# Mutating a nanobody against a bacterial glyoxalase-family enzyme

The target was a bacterial enzyme of the catechol 2,3-dioxygenase-like lactoylglutathione lyase family, and the sequence used may represent a single domain of it. The binder was a nanobody (VHH) of 123 residues.

Target sequence: MAPQVSALDHLVLTVSDPEASVAFYTRVLGMRAERFLPADGTTRTALLFGAQKINLHVAGSEFAPHARAPRPGSADLCFLSPAPLSDWRAHLGALGVAVEEGPVPRTGATGPILSIYVRDPDGNLIEIANPAP

Starting nanobody: QVQLVESGGGLVQAGGSLRLSCAASGRTFSGLIMAWFRQAPGKEREFVAAVRRDGSTEYADSVKGRFTISRDNAKNTVFLQMNSLKPEDTAVYYCAALLYDVEKFVPEGLDYWGQGTQVTVSS

Modelled complex:
Amino acid sequence: MAPQVSALDHLVLTVSDPEASVAFYTRVLGMRAERFLPADGTTRTALLFGAQKINLHVAGSEFAPHARAPRPGSADLCFLSPAPLSDWRAHLGALGVAVEEGPVPRTGATGPILSIYVRDPDGNLIEIANPAP
Amino acid sequence: QVQLVESGGGLVQAGGSLRLSCAASGRTFSGLIMAWFRQAPGKEREFVAAVRRDGSTEYADSVKGRFTISRDNAKNTVFLQMNSLKPEDTAVYYCAALLYDVEKFVPEGLDYWGQGTQVTVSS
Repeated sequence: MAPQVSALDHLVLTVSDPEASVAFYTRVLGMRAERFLPADGTTRTALLFGAQKINLHVAGSEFAPHARAPRPGSADLCFLSPAPLSDWRAHLGALGVAVEEGPVPRTGATGPILSIYVRDPDGNLIEIANPAP
Repeated sequence: QVQLVESGGGLVQAGGSLRLSCAASGRTFSGLIMAWFRQAPGKEREFVAAVRRDGSTEYADSVKGRFTISRDNAKNTVFLQMNSLKPEDTAVYYCAALLYDVEKFVPEGLDYWGQGTQVTVSS
């Protein structure tokens, strides 16, 4: 039997301004930021949510090995939330963050979802979704 | 963190002009979106003008055509040129800053605030 992967543990997001990304992902999306300083003296940042993380690379200063063409703004990401989209719309409105589209029905990995869309500081497309019944 | 200090406020007659300055300091100025808000006595803090990283600007309808916002990134300074001032422009003017883009500038969404400078326009 061939070996298989079981889960996505983390991804790397290449960003132009890591302070802007941290502010958005923590304040708007409710993630936690963890910063640490490895022996090479460069600050490293992870964004933590659920059982997963996003590692940040600064554009032009990516750690090897890295993606062949790392570019800010090249990602489309979908995050599930147990909070209703009405709460999300109120939260985003209170922060002045635009909802680019939605609510709209979409197909998620485990079934139908209802989604809204926002943009992060590099213009990545961010989908926030509730599972649909 | 970023510290914001306003200057240039004062008393001026209706029809006059003032120029406000906001000096930003700290380790994280680069990439900020800069804005001005104002608060008249007994009123809520309201949006006046903003300038984004790329120099694009946005104005409240009540000041459009009379006020001009600009930034000097080499000096870490944002300016508000206020012309044709009216008594209803009397307020404390606040410099503010934001780390990520927004569609609408609301006080609850701003990351950094100055302490304010008084502008008084006499009739």

The site joined two parts of the target. One was a helical stretch bearing Glu19, Ala20, Ala23, Phe24, Arg27 and Val28, with the loop residues Asp17 and Pro121 nearby. The other was a helix end, Gly93 to Leu95, running into a loop from Gly96 to Ala98.

The starting nanobody met this surface through CDR3, its third complementarity-determining loop. Residues are numbered sequentially along each chain, without an antibody numbering scheme. Both chains have an Arg27, so its owner is always stated.

All structures and outcomes here were computed, and none was confirmed by experiment. In each trial a script mutated the best design so far, called the reference, and the variant was compared with it.

## Trial 1: Leu99→Asn

With the starting design as the reference, Leu99→Asn in CDR3 lowered predicted affinity. Leucine had rested against the target's Ala20, whereas the asparagine variant could not be placed reliably on the target. The two side chains are similar in size, but an amide needs hydrogen-bond partners that an alanine methyl group cannot supply. Lost nonpolar contact was therefore a plausible cause, and leucine stayed.

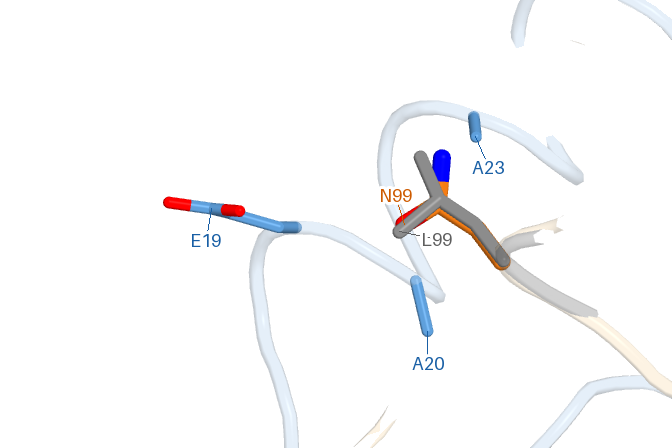
Leu99→Asn beside the target's Glu19, Ala20 and Ala23, with the old side chain gray, the new one orange and target residues blue. Only one of the repeated predictions is pictured each time, with dashes for its possible hydrogen bonds; the text follows the consensus of the predictions, so the two can differ.

## Trial 2: Tyr100→Phe

For Tyr100→Phe in CDR3, the prediction was binding about level with the reference. Tyrosine had lain against the target's Ala23, Phe24 and Val28, and phenylalanine kept these neighbours while also reaching Pro121. The mutation removed only a hydroxyl, which suggested that the ring did the useful work on this hydrophobic patch. The reference did not change.

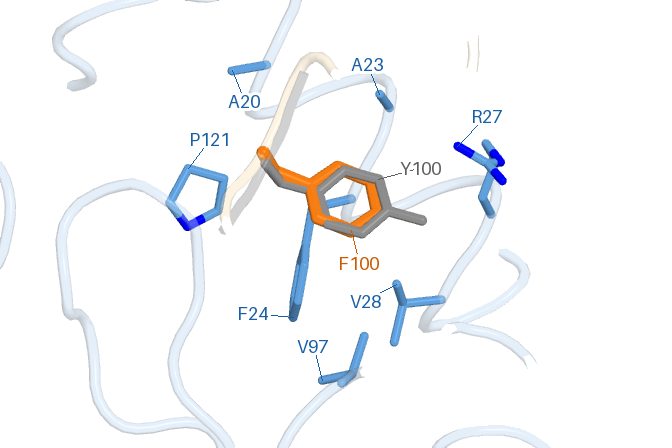
Tyr100→Phe among target residues including Ala23, Phe24, Val28 and Pro121.

## Trial 3: Arg53→Gln

In the model, Arg53→Gln in CDR2 did essentially nothing to binding. Neither side chain made lasting contact with the target, so the positive charge seemed dispensable. A backbone hydrogen bond between the binder's Lys104 and the target's Gly96 disappeared without apparent cost. The mutation was not retained.

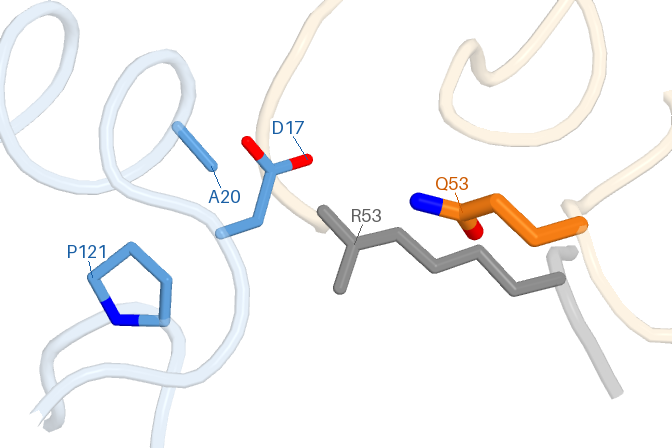
Arg53→Gln with the target's Asp17, Ala20 and Pro121.

## Trial 4: Leu99→Phe

The Leu99→Phe variant showed greatly reduced predicted binding and was discarded. Leucine's contact with the target's Ala20 gave way to a complex whose arrangement was uncertain. Phenylalanine is hydrophobic too, so polarity could not explain both this result and the asparagine one. The position probably also selected for shape, with a broad, rigid ring fitting less well than a branched aliphatic chain.

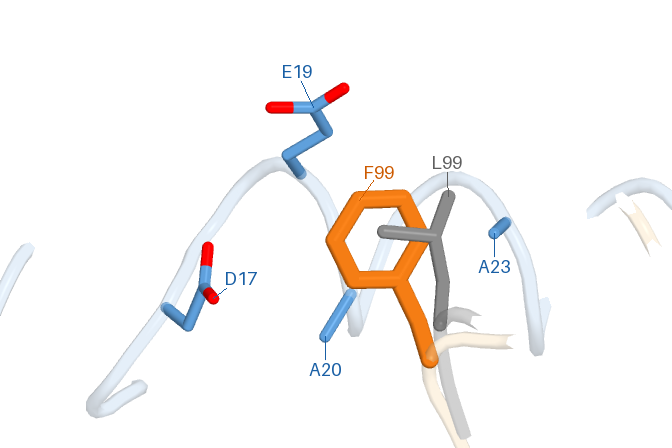
Leu99→Phe near the target's Asp17, Glu19, Ala20 and Ala23.

## Trial 5: Thr28→Tyr, Tyr100→Ile and Val102→Thr

According to the model, combining Thr28→Tyr, Tyr100→Ile and Val102→Thr likely diminished binding by a wide margin. No dependable binding geometry emerged, and the set was dropped.

In the reference, Thr28 in CDR1 had no persistent target partner, Tyr100 covered the hydrophobic patch, and Val102 in CDR3 sat against the target's Gly96. Losing the ring at 100 or adding polarity at 102 could each have hurt, but the trial could not apportion the loss.

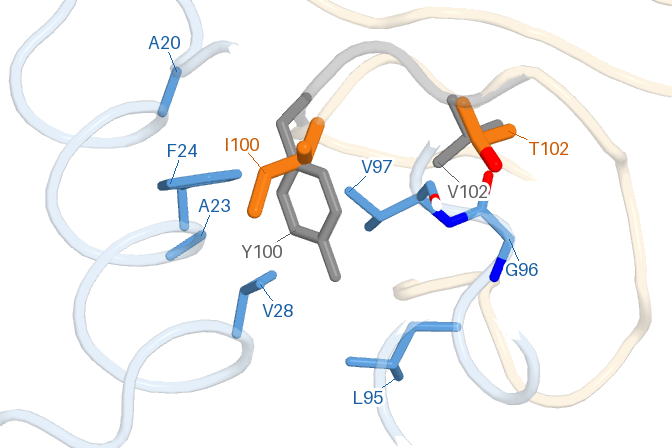
Tyr100→Ile and Val102→Thr, with the variant laid onto the earlier design's pose near the target's Ala23, Phe24, Val28 and Gly96.

## Trial 6: Thr28→Asp

Carrying Thr28→Asp, the nanobody was predicted to bind better than the reference, and this variant became the new reference. Neither threonine nor aspartate engaged the target consistently, so the contacts did not explain the gain. An effect on the shape or electrostatics of CDR1 was possible but unproven.

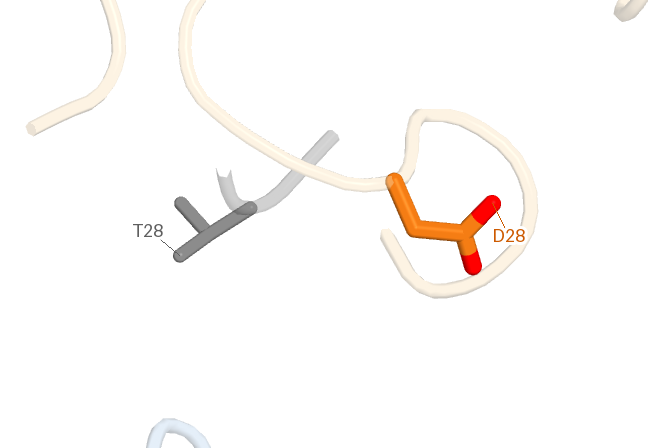
Thr28→Asp, with the old binder laid onto the new pose and no target residue close enough to draw.

## Trial 7: Gly31→Lys

Against the Asp28 reference, Gly31→Lys in CDR1 lowered predicted affinity. Glycine had made no regular contact, and lysine only grazed the target's Ser16 and Asp17. A positive charge near an aspartate can look attractive, yet no salt bridge formed. The added bulk, or the loss of glycine's backbone freedom, may have outweighed so faint a contact. Glycine was kept.

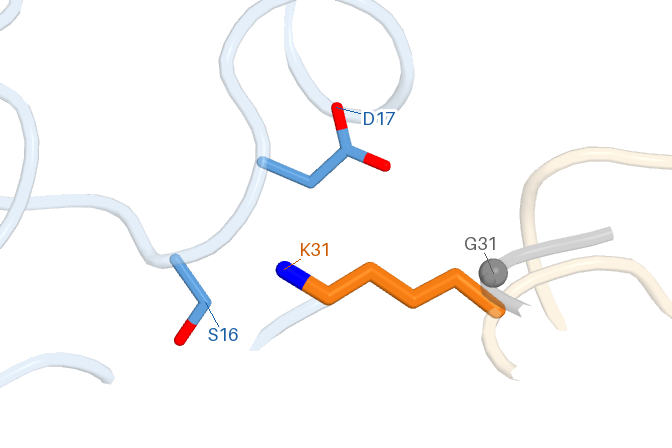
Gly31→Lys next to the target's Ser16 and Asp17.

## Trial 8: Leu110→Ala

For Leu110→Ala in CDR3, the prediction was improved binding, and the mutation was carried forward. The backbone of Leu110 had hydrogen-bonded to the target's Arg27, which alanine merely brushed. Meanwhile, the binder's Tyr100 gained a hydrogen bond to that same arginine. The smaller side chain may have let the loop settle differently, a reminder that a mutation can act through other residues.

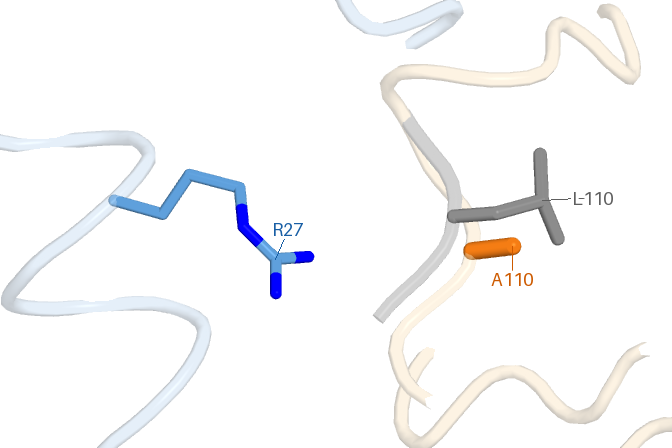
Leu110→Ala beside the target's Arg27.

## Trial 9: Tyr100→Phe, Val106→Pro and Asp111→Asn

Together, the CDR3 mutations Tyr100→Phe, Val106→Pro and Asp111→Asn enhanced predicted binding, and all three entered the reference.

Phe100 held the target's Ala23, Phe24, Val28 and Pro121 but lacked tyrosine's hydrogen bond to the target's Arg27. Where Val106 had touched Leu95 of the target, Pro106 covered Gly96 as well. Asp111 had formed a salt bridge with the target's Arg27, while Asn111 only skimmed that residue and Ala23. Elsewhere, the binder's Glu108 regained a backbone hydrogen bond to the arginine that it had made in the starting design, and Lys104 lost its backbone bond to Gly96.

Proline may have stiffened the loop helpfully, but no single mutation could be credited. Tyr100→Phe had been neutral alone, though in an earlier background. The salt bridge, at least, was dispensable in this combination.

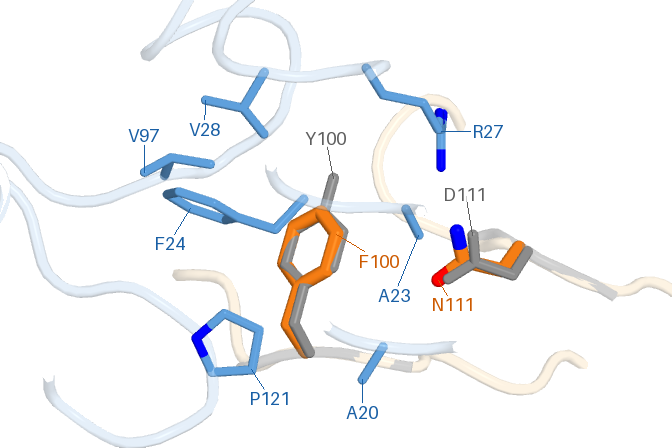
Tyr100→Phe and Asp111→Asn with target residues including Ala23, Phe24, Arg27, Val28 and Pro121.

## Trial 10: Arg27→Glu

The variant with Arg27→Glu in the binder's CDR1 showed sharply reduced predicted binding. In the reference, this arginine formed salt bridges with the target's Asp17 and Glu19. Glutamate still touched Glu19, but now set one negative charge beside another. Exchanging attraction for repulsion was the likely cause, and arginine stayed.

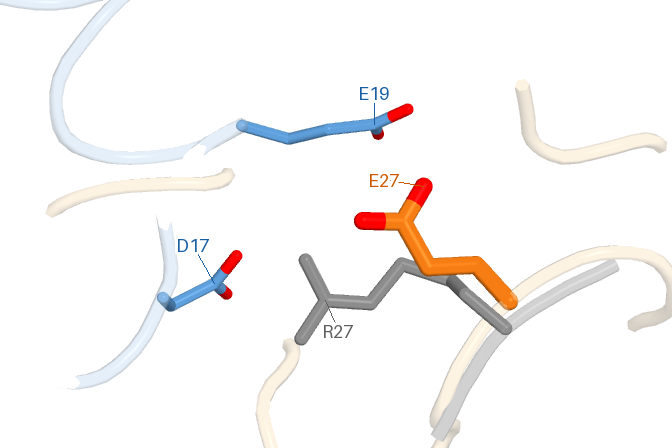
The binder's Arg27→Glu facing the target's Asp17 and Glu19.

## Trial 11: Leu99→His, Val102→Thr and Ala110→Trp

From the model, Leu99→His, Val102→Thr and Ala110→Trp together likely weakened binding severely, and none was kept. Leu99 had been lying against the target's Glu19 and Ala20, Val102 against Gly96, and Ala110 lightly against the target's Arg27. The variant's position on the target was unresolved. Earlier trials made both a ring at 99 and bulk at 110 suspect, but their effects were not separated.

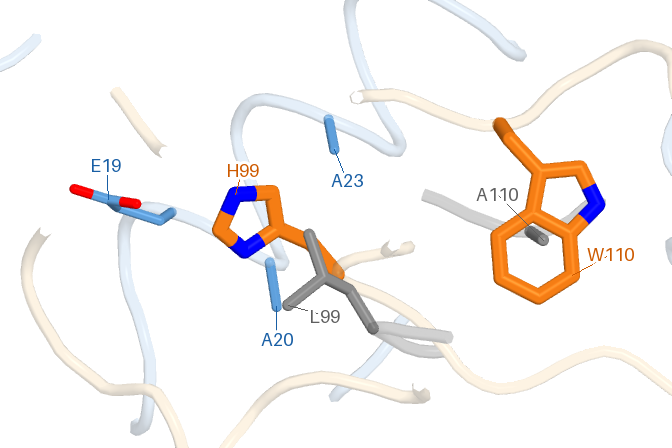
Leu99→His and Ala110→Trp with the target's Glu19, Ala20 and Ala23.

## Trial 12: Val102→Arg, Glu103→Tyr and Tyr112→Phe

Carrying Val102→Arg, Glu103→Tyr and Tyr112→Phe in CDR3, the nanobody was predicted to bind far worse than the reference, which remained in place.

Arg102 kept valine's contact with the target's Gly96 and added a hydrogen bond to the Leu95 backbone. Tyr103 preserved glutamate's backbone-to-backbone bond with Gly96 and its contact with Ala98, while spreading over Gly96 and Val97. The binder's Lys104 also gained contact with Gly96 and a bond to the Gly93 backbone. However, Phe112 lost tyrosine's hydrogen bond to the target's Glu19 and stayed only marginally in touch with it.

These contacts did not readily explain so large a loss. A busier interface was not necessarily a more favorable one.

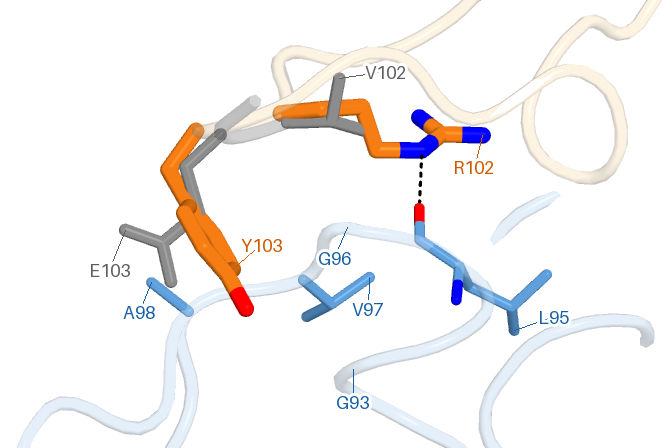
Glu103→Tyr and Val102→Arg along the target's Gly93, Leu95, Gly96, Val97 and Ala98.

## Trial 13: Glu103→Gly, Pro106→Ala and Asn111→Leu

With the reference as baseline, Glu103→Gly, Pro106→Ala and Asn111→Leu lowered predicted affinity greatly and were set aside. The model gave no trustworthy placement to compare with the old contacts of Glu103 and Pro106 around the target's Gly96, or of Asn111 near Ala23 and the target's Arg27. Introducing glycine and removing proline both loosen a backbone, so CDR3 may have lost its shape, although the leucine could also have contributed.

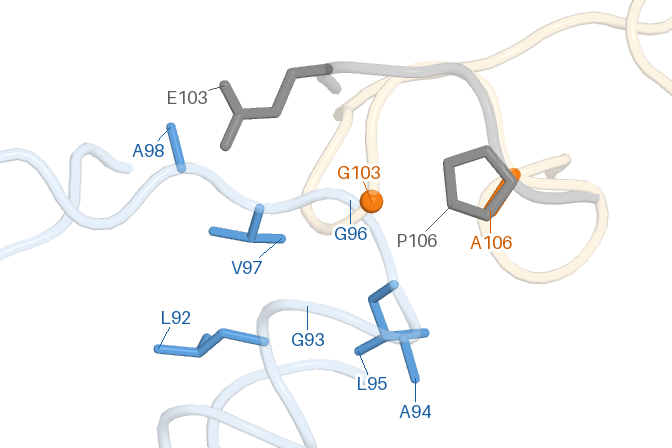
Pro106→Ala and Glu103→Gly, with the variant laid onto the earlier design's pose beside target residues Leu92 to Ala98.

## Trial 14: Phe100→Asn

For Phe100→Asn, the prediction was much weaker binding, so phenylalanine was retained. Its ring had spanned the target's Ala23, Phe24, Val28 and Pro121. Asparagine kept only Phe24 of these and hydrogen-bonded to the Ala20 backbone. That polar bond apparently could not replace broad hydrophobic burial. With tyrosine and phenylalanine performing alike, the result pointed to a preference for an aromatic ring.

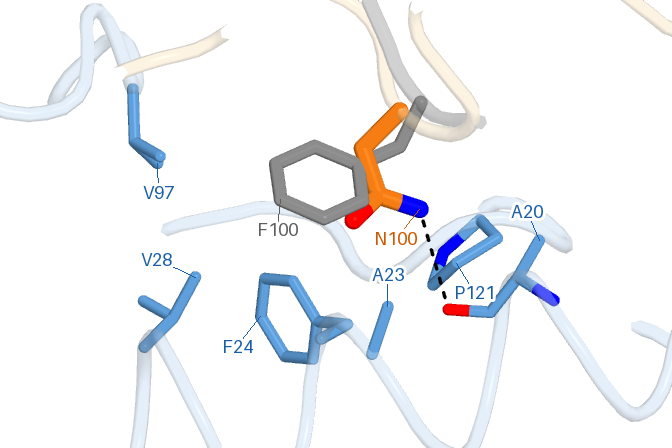
Phe100→Asn among target residues including Ala20, Ala23, Phe24, Val28 and Pro121.

## Trial 15: Tyr112→His

Tyr112→His left predicted binding about the same and was not adopted. Tyrosine's hydrogen bond to the target's Glu19 became a glancing contact with the shorter histidine. The bond thus seemed to contribute little, which made its loss a doubtful explanation for the large drop in trial 12.

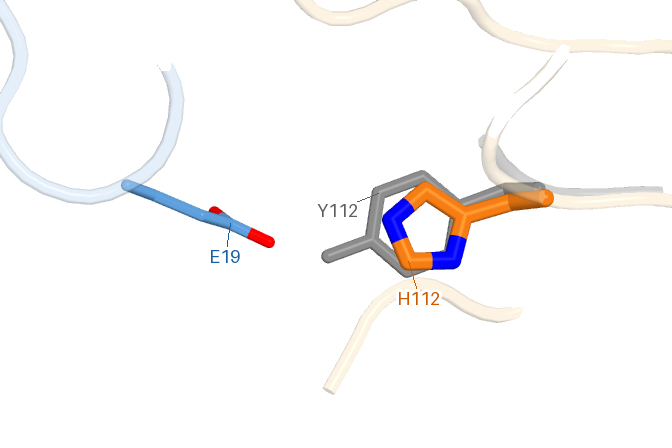
Tyr112→His near the target's Glu19.

## Trial 16: Pro106→Arg

The Pro106→Arg variant showed reduced predicted binding, and proline stayed. Proline had nestled against the target's Leu95 and Gly96. Arginine instead lay against Ala94 and hydrogen-bonded to the Gly93 backbone, while the backbone of the binder's Ala110 gained a bond to the target's Arg27. Both valine and proline had reached Leu95, so losing that compact nonpolar contact may have cost more than the new bonds returned.

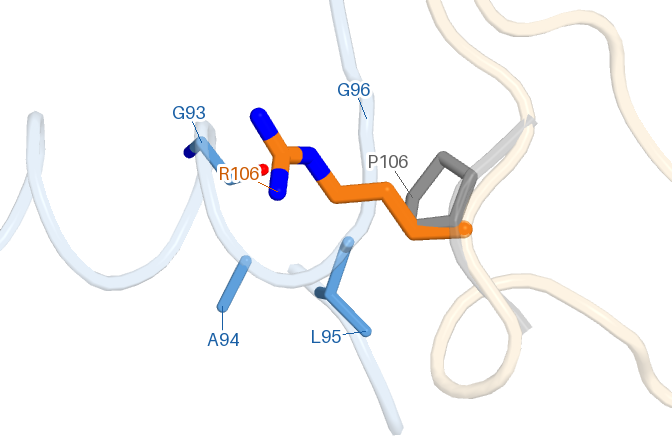
Pro106→Arg beside the target's Gly93, Ala94, Leu95 and Gly96.

## Trial 17: Val102→Trp, Glu108→Met and Asn111→Tyr

By the model's account, Val102→Trp, Glu108→Met and Asn111→Tyr likely diminished binding drastically, and the reference was unchanged. Val102 had met the target's Gly96, the Glu108 backbone had bonded to the target's Arg27, and Asn111 had lightly touched that arginine and Ala23. The variant could not be positioned with any certainty. Two large rings may have crowded the interface, but no individual cause was established.

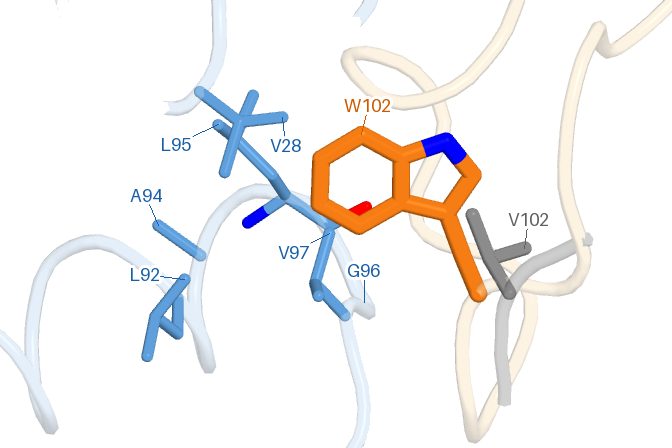
Val102→Trp, with the variant laid onto the earlier design's pose near target residues including Val28, Leu95, Gly96 and Val97.

## Trial 18: Val102→Thr

Carrying Val102→Thr alone, the nanobody was predicted to bind worse than the reference, so valine was kept. Both residues sat against the target's Gly96. Threonine has nearly valine's shape, with a hydroxyl replacing one methyl, and that hydroxyl gained no hydrogen bond to the target. Burying it without a partner may have been costly. This mutation could therefore have contributed to the losses in trials 5 and 11.

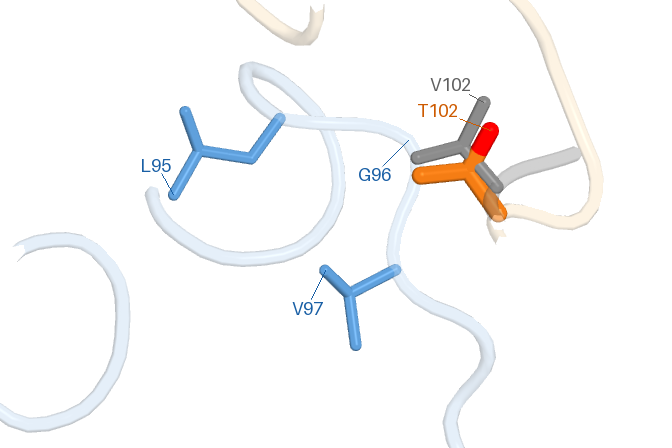
Val102→Thr against the target's Leu95, Gly96 and Val97.

## The final design

The best design overall was the reference established in trial 9, carrying Thr28→Asp, Tyr100→Phe, Val106→Pro, Leu110→Ala and Asp111→Asn. It was predicted to bind far better than the starting nanobody, and its interface was modelled with confidence.

Final nanobody: QVQLVESGGGLVQAGGSLRLSCAASGRDFSGLIMAWFRQAPGKEREFVAAVRRDGSTEYADSVKGRFTISRDNAKNTVFLQMNSLKPEDTAVYYCAALLFDVEKFPPEGANYWGQGTQVTVSS

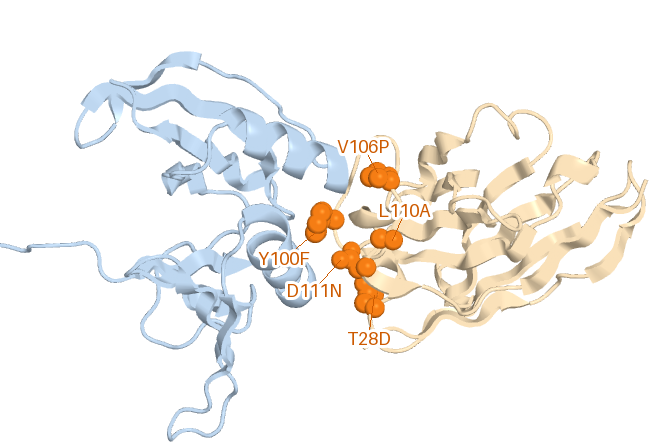
The whole final complex, with the target pale blue, the binder pale orange and the side chains that differ from the start as orange spheres.

## What the predictions favored at this site

On the target's helical face, the predictions favored an aromatic ring at binder position 100, covering Ala23, Phe24, Val28 and Pro121, and leucine at 99 against Glu19 and Ala20. In CDR1, they favored the binder's Arg27 as a positive partner for the target's Asp17 and Glu19.

Around the target's Leu95 and Gly96, they favored compact nonpolar side chains, namely valine at 102 and proline at 106. Backbone hydrogen bonds from the binder's Glu103 to Gly96 and from Glu108 to the target's Arg27 completed the interface, although neither side chain was tested alone. Aspartate at 28 and alanine at 110 helped, apparently indirectly, while position 112 tolerated histidine.

The predictions argued against a negative charge at binder position 27, lysine at 31, asparagine or phenylalanine at 99, a small polar residue at 100, threonine at 102 and arginine at 106. Where nonpolar contact at 100 or 106 was traded for new hydrogen bonds, predicted binding fell.